# Minibinder mutations against a Planctomycetaceae PspA/IM30 family protein

Target sequence: MSYFTRLTDIVTCNLSDLLDGESDPQVAITQIIVEIERGVASAERSMTTASSTRERLRRELDEHRERIDHWNDQARNWLKTGDERQARLSLICKSEVEDLVAGLTQQLDAAIATCDHMSTTFRALQARLAEAGRRKQGLAQGATLAESETVVPREPESVDSARAERIEDELSRLRAELEGEAD

Starting binder sequence: SIVDEYIDDVDELMEIAKEIDGGSPAYKRFIKQAKQVRKNLKKAKRSLERLSKLEDDKDVKKLRKALERYAEELYYDAVALFLLFLFDKSN

The predicted pose of the binder on its target:
């Protein structure tokens, strides 16, 4: 299973379901934590580039623009000595720096536009990591995860929710009988 | 090369996203940005190939390293965009 397929499952599936059928749940949860940490690092890196290092990236862009000038001056100097080959190579490097500056500018602009969404993604991954950490701790203690057996709300949606609705229906019916003035 | 690996990984992300929710607004936002990342990775790859033919003096070595860092940052952006897509589709 590829990392990205695995990451998709980890983000979208219940941790109990991911651990189901694993021969060594302790090893499995440890690997899940590593994979979430890679996702967190990726989101943090993009977020840092976009929001917390914007001024740093602008200074780096200025530095690269100065490199463009230096390559241009180097090409001029080579032409003065008659070395057209070295001048051409200098202009090739200038062109590569110009392309890099354009790419970095586009990347910075795009990352700024999505910064709030990246912050939300980062927090969601951190919450998922904390959940996995708690599950790992529970497995290490050898305890049955009683909260997942009895407290996990997902079960009430299928069974306990239906019972609760029947009880509410009975209450409503009894209230109507007691109120029976208009009927 | 490492940049080839980045491109292959971006292609994989695009295929997984299409399988999950192809045609959705979330997919359309992701795929547009992922295609741009892939395009820029290919440009960086070609730049690195051109530089490999040059004498690797101090200035060329600095430029090569800057391009390698740029490609790595593009890769992490693509992964973060994919994660955003995964959470976005659940809305």
């Amino acid at each position: 299973m590829s990392y990205f397929t695995r990451l998709t499952d980890i983000v979208t599936c219940n941790l109990s379901d991911l651990l189901d059928g694993e021969s060594d749940p302790q090893v499995a949860i440890t690997q899940i934590i590593v994979e979430i940490e890679r996702g967190v690092a990726s989101a943090e890196r993009s977020m840092t580039t976009a929001s917390s290092t914007r001024e740093r990236l602008r200074r780096e862009l200025d530095e690269h623009r100065e490199r463009i000038d230096h390559w241009n001056d180097q090409a001029r100097n080579w032409l003065k000595t008659g070395d057209e080959r070295q001048a051409r190579l200098s202009l090739i490097c200038k062109s590569e720096v110009e392309d890099l500056v354009a790419g970095l500018t586009q990347q910075l602009d795009a990352a700024i536009a999505t910064c709030d969404h990246m912050s939300t993604t980062f927090r969601a991954l951190q919450a998922r990591l904390a959940e996995a950490g708690r599950r790992k701790q529970g497995l290490a203690q050898g305890a049955t995860l009683a909260e997942s057996e009895t407290v996990v709300p997902r079960e009430p949606e299928s069974v306990d929710s239906a019972r609760a609705e029947r009880i509410e229906d009975e209450l409503s019916r009894l209230r109507a009988e007691l109120e029976g003035e208009a009927d | 090369s490492i940049v080839d690996e980045y491109i292959d990984d971006v292609d994989e992300l695009m295929e997984i996203a299409k399988e999950i929710d192809g045609g959705s607004p979330a997919y359309k936002r992701f795929i547009k940005q992922a295609k741009q990342v892939r395009k820029n990775l290919k440009k960086a790859k070609r730049s690195l190939e051109r530089l490999s033919k040059l004498e690797d003096d101090k200035d060329v070595k600095k430029l090569r390293k800057a391009l390698e860092r740029y490609a790595e940052e593009l890769y992490y952006d693509a992964v973060a965009l994919f994660l955003l897509f995964l959470f976005d589709k659940s809305n």

All structures and outcomes here are computed predictions, and none has been confirmed by experiment.

## R50Y

Is the binder mutant R50Y worth synthesizing for tighter binding? Probably not, as predicted binding looks unchanged. Binder R50, on helix 2, forms a salt bridge with target E96, whereas Y50 rests against target I92. The new packing may offset the lost charge pair. R50 stays.

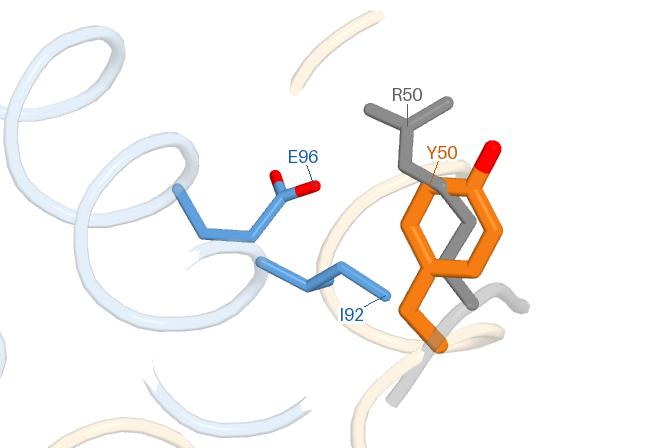
R50Y beside target I92 and E96, with the old side chain gray, the new one orange and target residues blue. Dashes in these pictures mark polar contacts in a single prediction; some don't hold up in repeat predictions, and the text doesn't count them.

## D9H and L13P

Does the D9H and L13P mutant gain or lose affinity? Neither: predicted affinity is conserved, and the pair is not kept. Both positions face target F4 from binder helix 1. P13 still meets that ring, while H9 only grazes it. Proline usually strains a helix, but no net cost shows here.

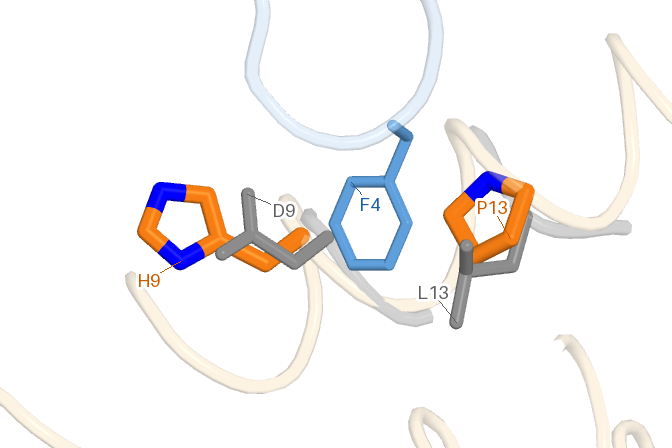
D9H and L13P beside target F4.

## L13M and F87I

Could you say whether L13M with F87I is a favourable change? It is predicted to be neutral and is set aside. Binder M13 keeps the contact with target F4. On helix 3, F87 covers target V11, T121, A124 and L125. The smaller I87 reaches only T121 and A124, which appears sufficient.

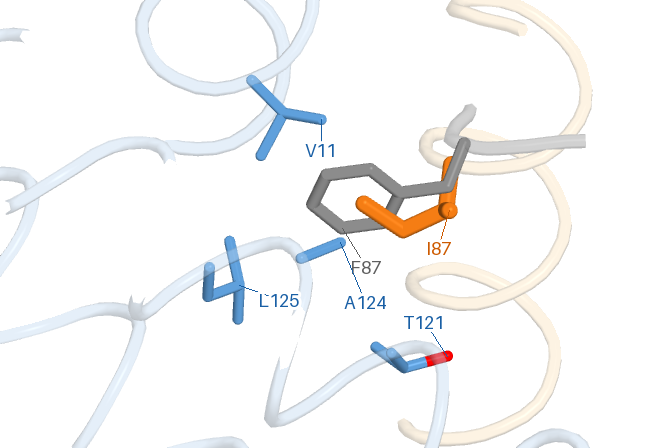
F87I among target V11, T121, A124 and L125.

## E19K and F87N

With E19K and F87N, would the binder hold the target more firmly? No, it is modelled to hold about as firmly, so the starting design stands. Binder position 19 has no stable target contact either way. Polar N87 merely brushes target T120, T121 and A124, suggesting that this design does not depend on the F87 ring.

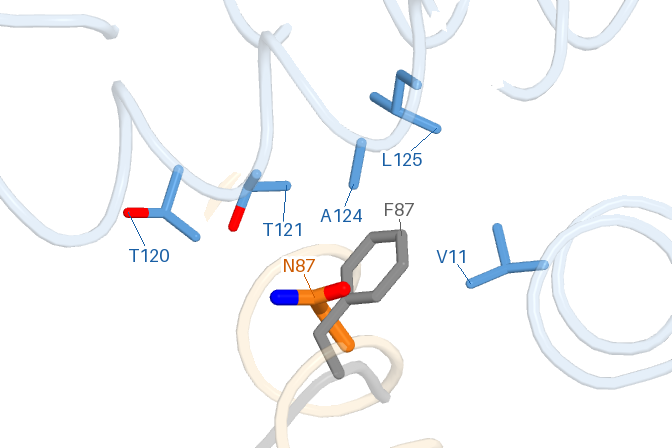
F87N near target V11, T120, T121, A124 and L125.

## Y27F and D59E

Is Y27F with D59E deleterious to binding? No, the pair is predicted to be neutral, and neither is retained. Binder position 27 makes no lasting target contact with either ring. On helix 3, E59 preserves both the charge of D59 and its packing against target W71.

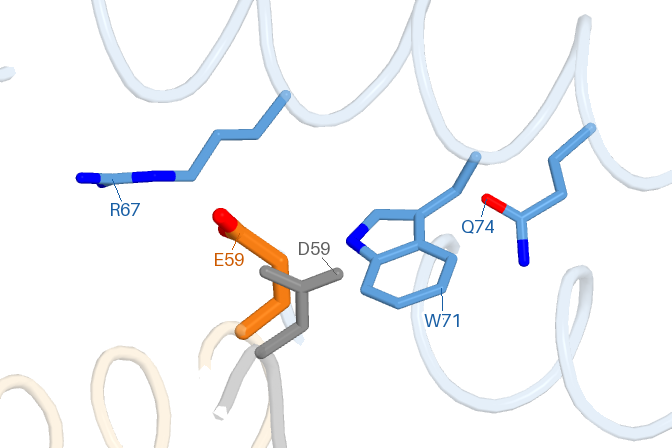
D59E near target R67, W71 and Q74.

## L13M and Q36G

Is a mutant with L13M and Q36G worth making for a tighter grip? Probably not: computed binding is much the same, so it is passed over. Binder M13 stays against target F4, and binder F82 joins it. On helix 2, G36 gives up the glutamine's contact with target Q106 at no apparent net cost.

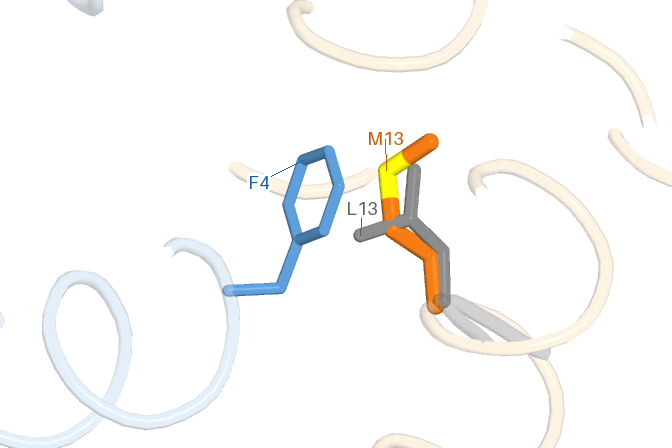
L13M beside target F4.

## L67Y and A80G

Does affinity rise or fall with L67Y and A80G? Predicted affinity rises greatly, making this the best design so far. Both mutations lie on binder helix 3. L67 simply leans on target L100, whereas Y67 packs against target E96 and L100 and hydrogen bonds to their backbone. G80 loses the alanine's contact with target M118 but forms a backbone hydrogen bond to target S46.

Tyrosine may supply a polar anchor while glycine lets the helices approach more closely, though neither can be credited alone. Both carry forward.

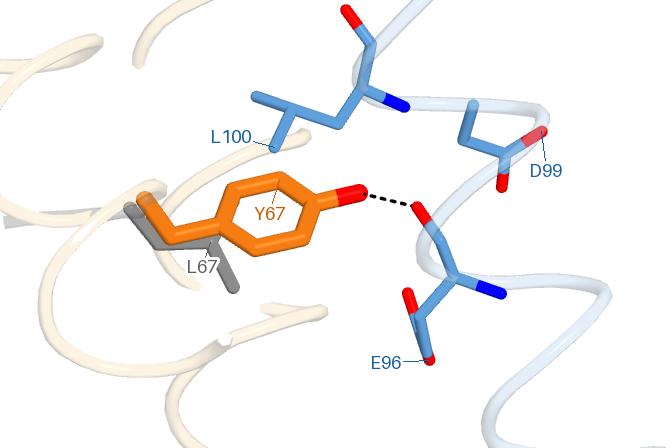
L67Y beside target E96, D99 and L100.

## I16G and F87A

Is I16G with F87A favourable for binding? No, the prediction is unfavourable, and both are dropped. Binder I16 touches target F4, T5 and T8, all of which G16 loses. A87 retains only target T121 from the phenylalanine's patch. Lost hydrophobic packing is a likely cause, and since earlier replacements of F87 are tolerated, I16 may matter more, although no mutant isolates it.

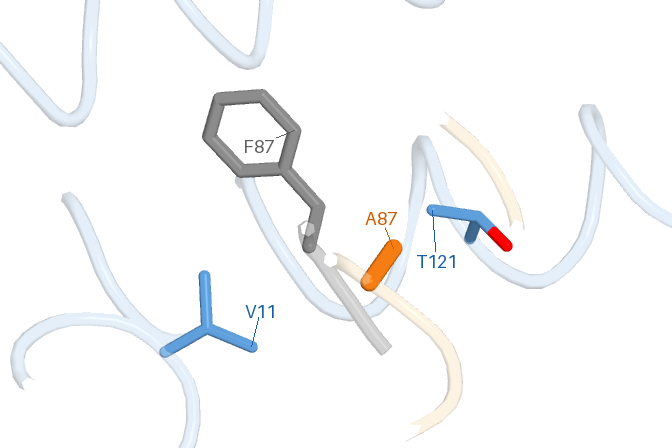
F87A near target V11 and T121, with the old binder laid onto the new pose.

## Y67V and L86A

Would Y67V and L86A give a firmer hold? No, the expected hold is weaker, so Y67 and L86 stay. Binder V67 loses the tyrosine's hydrogen bonds and scarcely reaches target L100. L86 sits against target T8 and V11, while A86 only skims V11 and T12. Either shortened side chain could account for the loss.

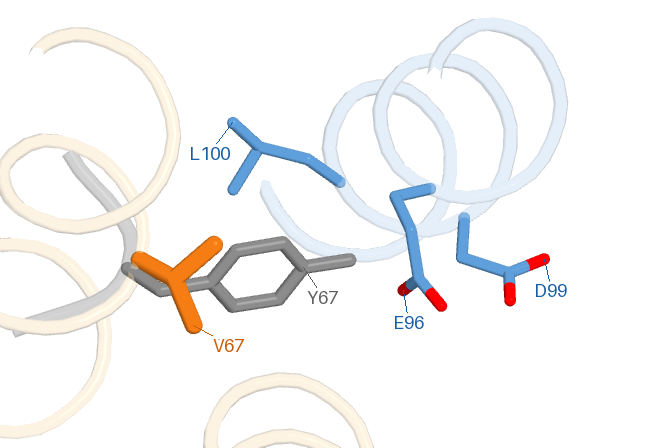
Y67V beside target E96, D99 and L100.

## D59E and R69E

Do D59E and R69E harm binding? No, their computed effect is neutral, and they are left out. Binder E59 keeps its contact with target W71 but loses a hydrogen bond to H70. Binder R69 lies near the like-charged target R56 and pairs with target E60, while E69 engages neither. Removing a repulsion and an attraction together may even out.

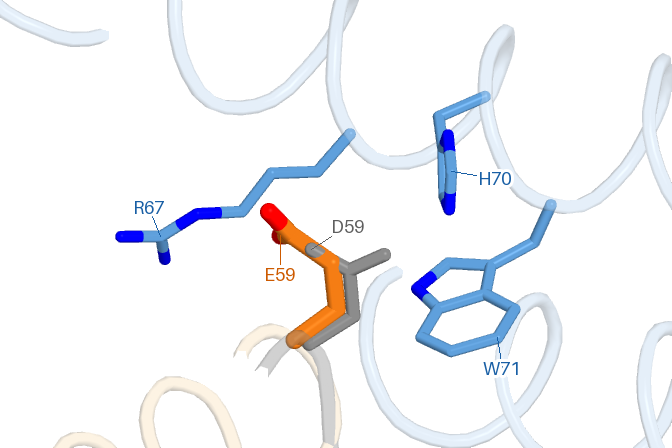
D59E near target R67, H70 and W71.

## L13M and D77Y

If tighter binding is the goal, is L13M with D77Y worth synthesizing? Likely yes: predicted binding improves, and both mutations enter the best design so far. Binder D77, on helix 3, hardly meets target Q107 in the preceding design. Y77 spreads across target Q107, A110 and M118, a partly nonpolar surface that plausibly suits a ring better than a charge.

Binder M13 still contacts target F4. Earlier mutants containing L13M are neutral, which points toward D77Y without proving it responsible.

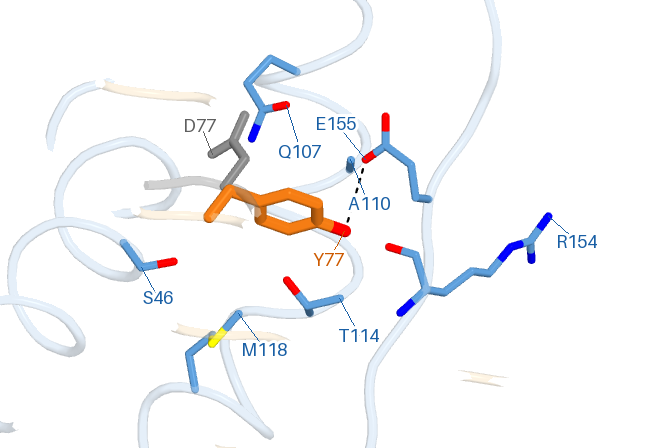
D77Y near target S46, Q107, A110, T114 and M118.

## L74M and L81V

Do L74M and L81V add affinity or cost it? Neither, as modelled affinity holds steady, and both leucines stay. On binder helix 3, M74 meets target Q107 as L74 does. The shorter V81 nearly loses touch with target M118, suggesting that this contact has some slack.

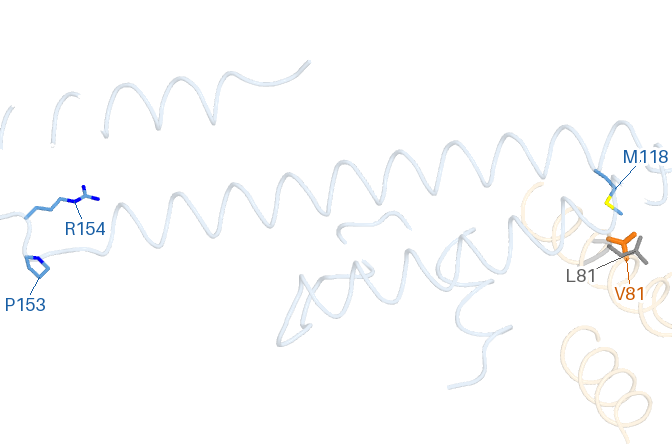
L81V near target M118, P153 and R154.

## L84I

Would you call L84I a favourable change? Yes, it is predicted to be favourable, and this mutant becomes the best design so far. Both isomers pack against target H117 and M118 from binder helix 3, while binder Y77 gains a contact with target T114. Isoleucine's branching may improve the local fit, but the contacts do not fully explain the gain.

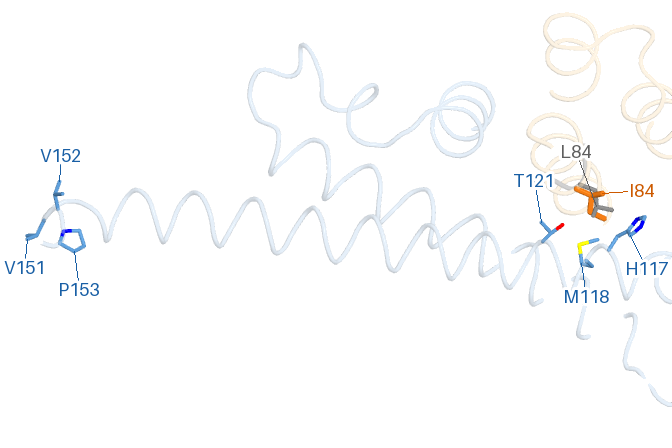
L84I near target H117, M118 and T121.

## A66F and Y70L

Given A66F and Y70L, would the binder grip more firmly? No, it is predicted to grip less firmly, and the pair is discarded. Binder A66 barely reaches target L100, whereas F66 presses on target R67 and L100. L70 keeps the tyrosine's contacts with target L100 and G103 but loses L104.

Nearby, binder Y67 loses a hydrogen bond to target E96, and binder K62 approaches the like-charged target R67. The redistributed bulk may unsettle this patch, though the two effects cannot be separated.

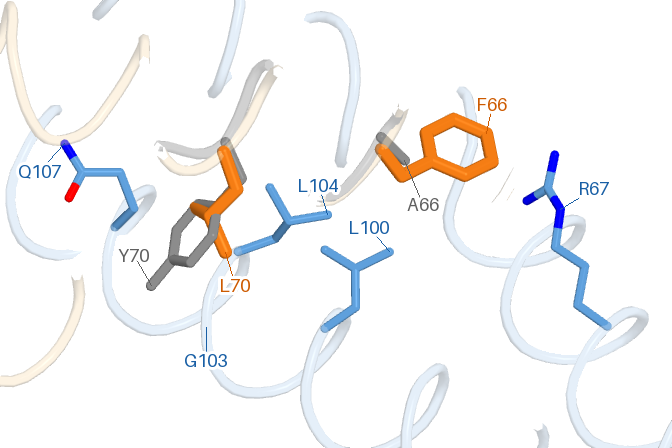
A66F and Y70L near target R67, L100, G103, L104 and Q107.

## E73D

Is E73D detrimental to binding? No, it is expected to be neutral. Binder E73 forms a salt bridge with target R45 and a hydrogen bond to T49. The shorter D73 touches T49 and pairs with target R56 instead, so one arginine appears to substitute for the other. E73 stays.

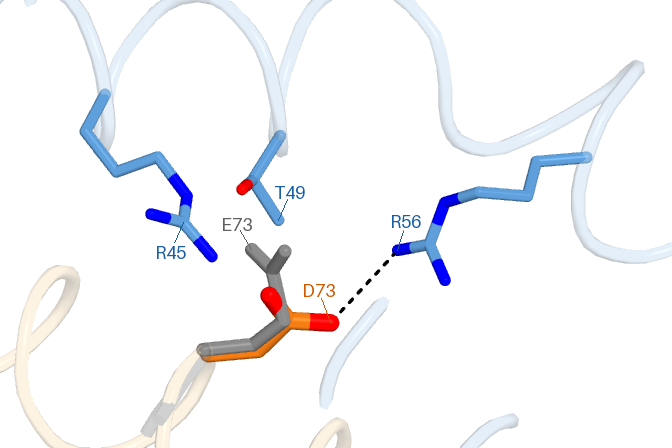
E73D among target R45, T49 and R56.

## The final design

The best design overall carries L13M, L67Y, D77Y, A80G and L84I. It is predicted to bind far better than the start, with a confidently modelled interface.

Final binder sequence: SIVDEYIDDVDEMMEIAKEIDGGSPAYKRFIKQAKQVRKNLKKAKRSLERLSKLEDDKDVKKLRKAYERYAEELYYYAVGLFLIFLFDKSN

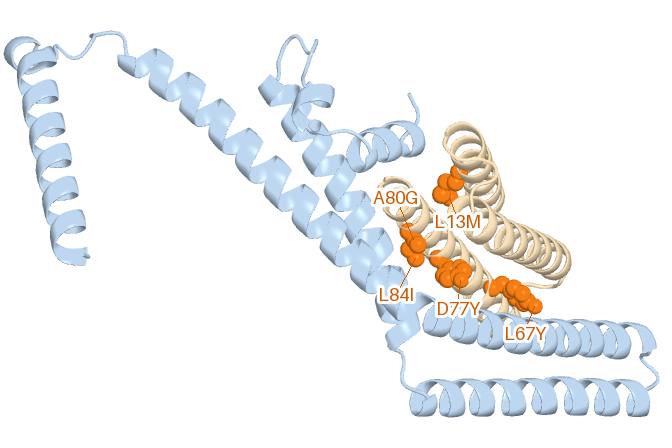
The whole final complex, with the target pale blue, the binder pale orange and side chains that differ from the start as orange spheres.

## What this target wants from a binder

The predictions favor an interface carried mainly by binder helix 3. The largest gain pairs a hydrogen-bonding tyrosine at 67, against target E96 and L100, with a tiny glycine at 80, beside target S46. They also favor an aromatic ring at 77, tested alongside M13, and isoleucine at 84 against target H117 and M118. Hydrophobic binder residues at 13, 16 and 86 cover the target's F4 to V11 stretch, while either acidic residue at 73 finds a target arginine.

The predictions disfavor shrinking binder I16 with F87, shrinking Y67 with L86, and enlarging A66 while removing the Y70 ring. The tested changes at binder positions 9, 36, 50, 59, 69, 74 and 81 make little difference to predicted binding.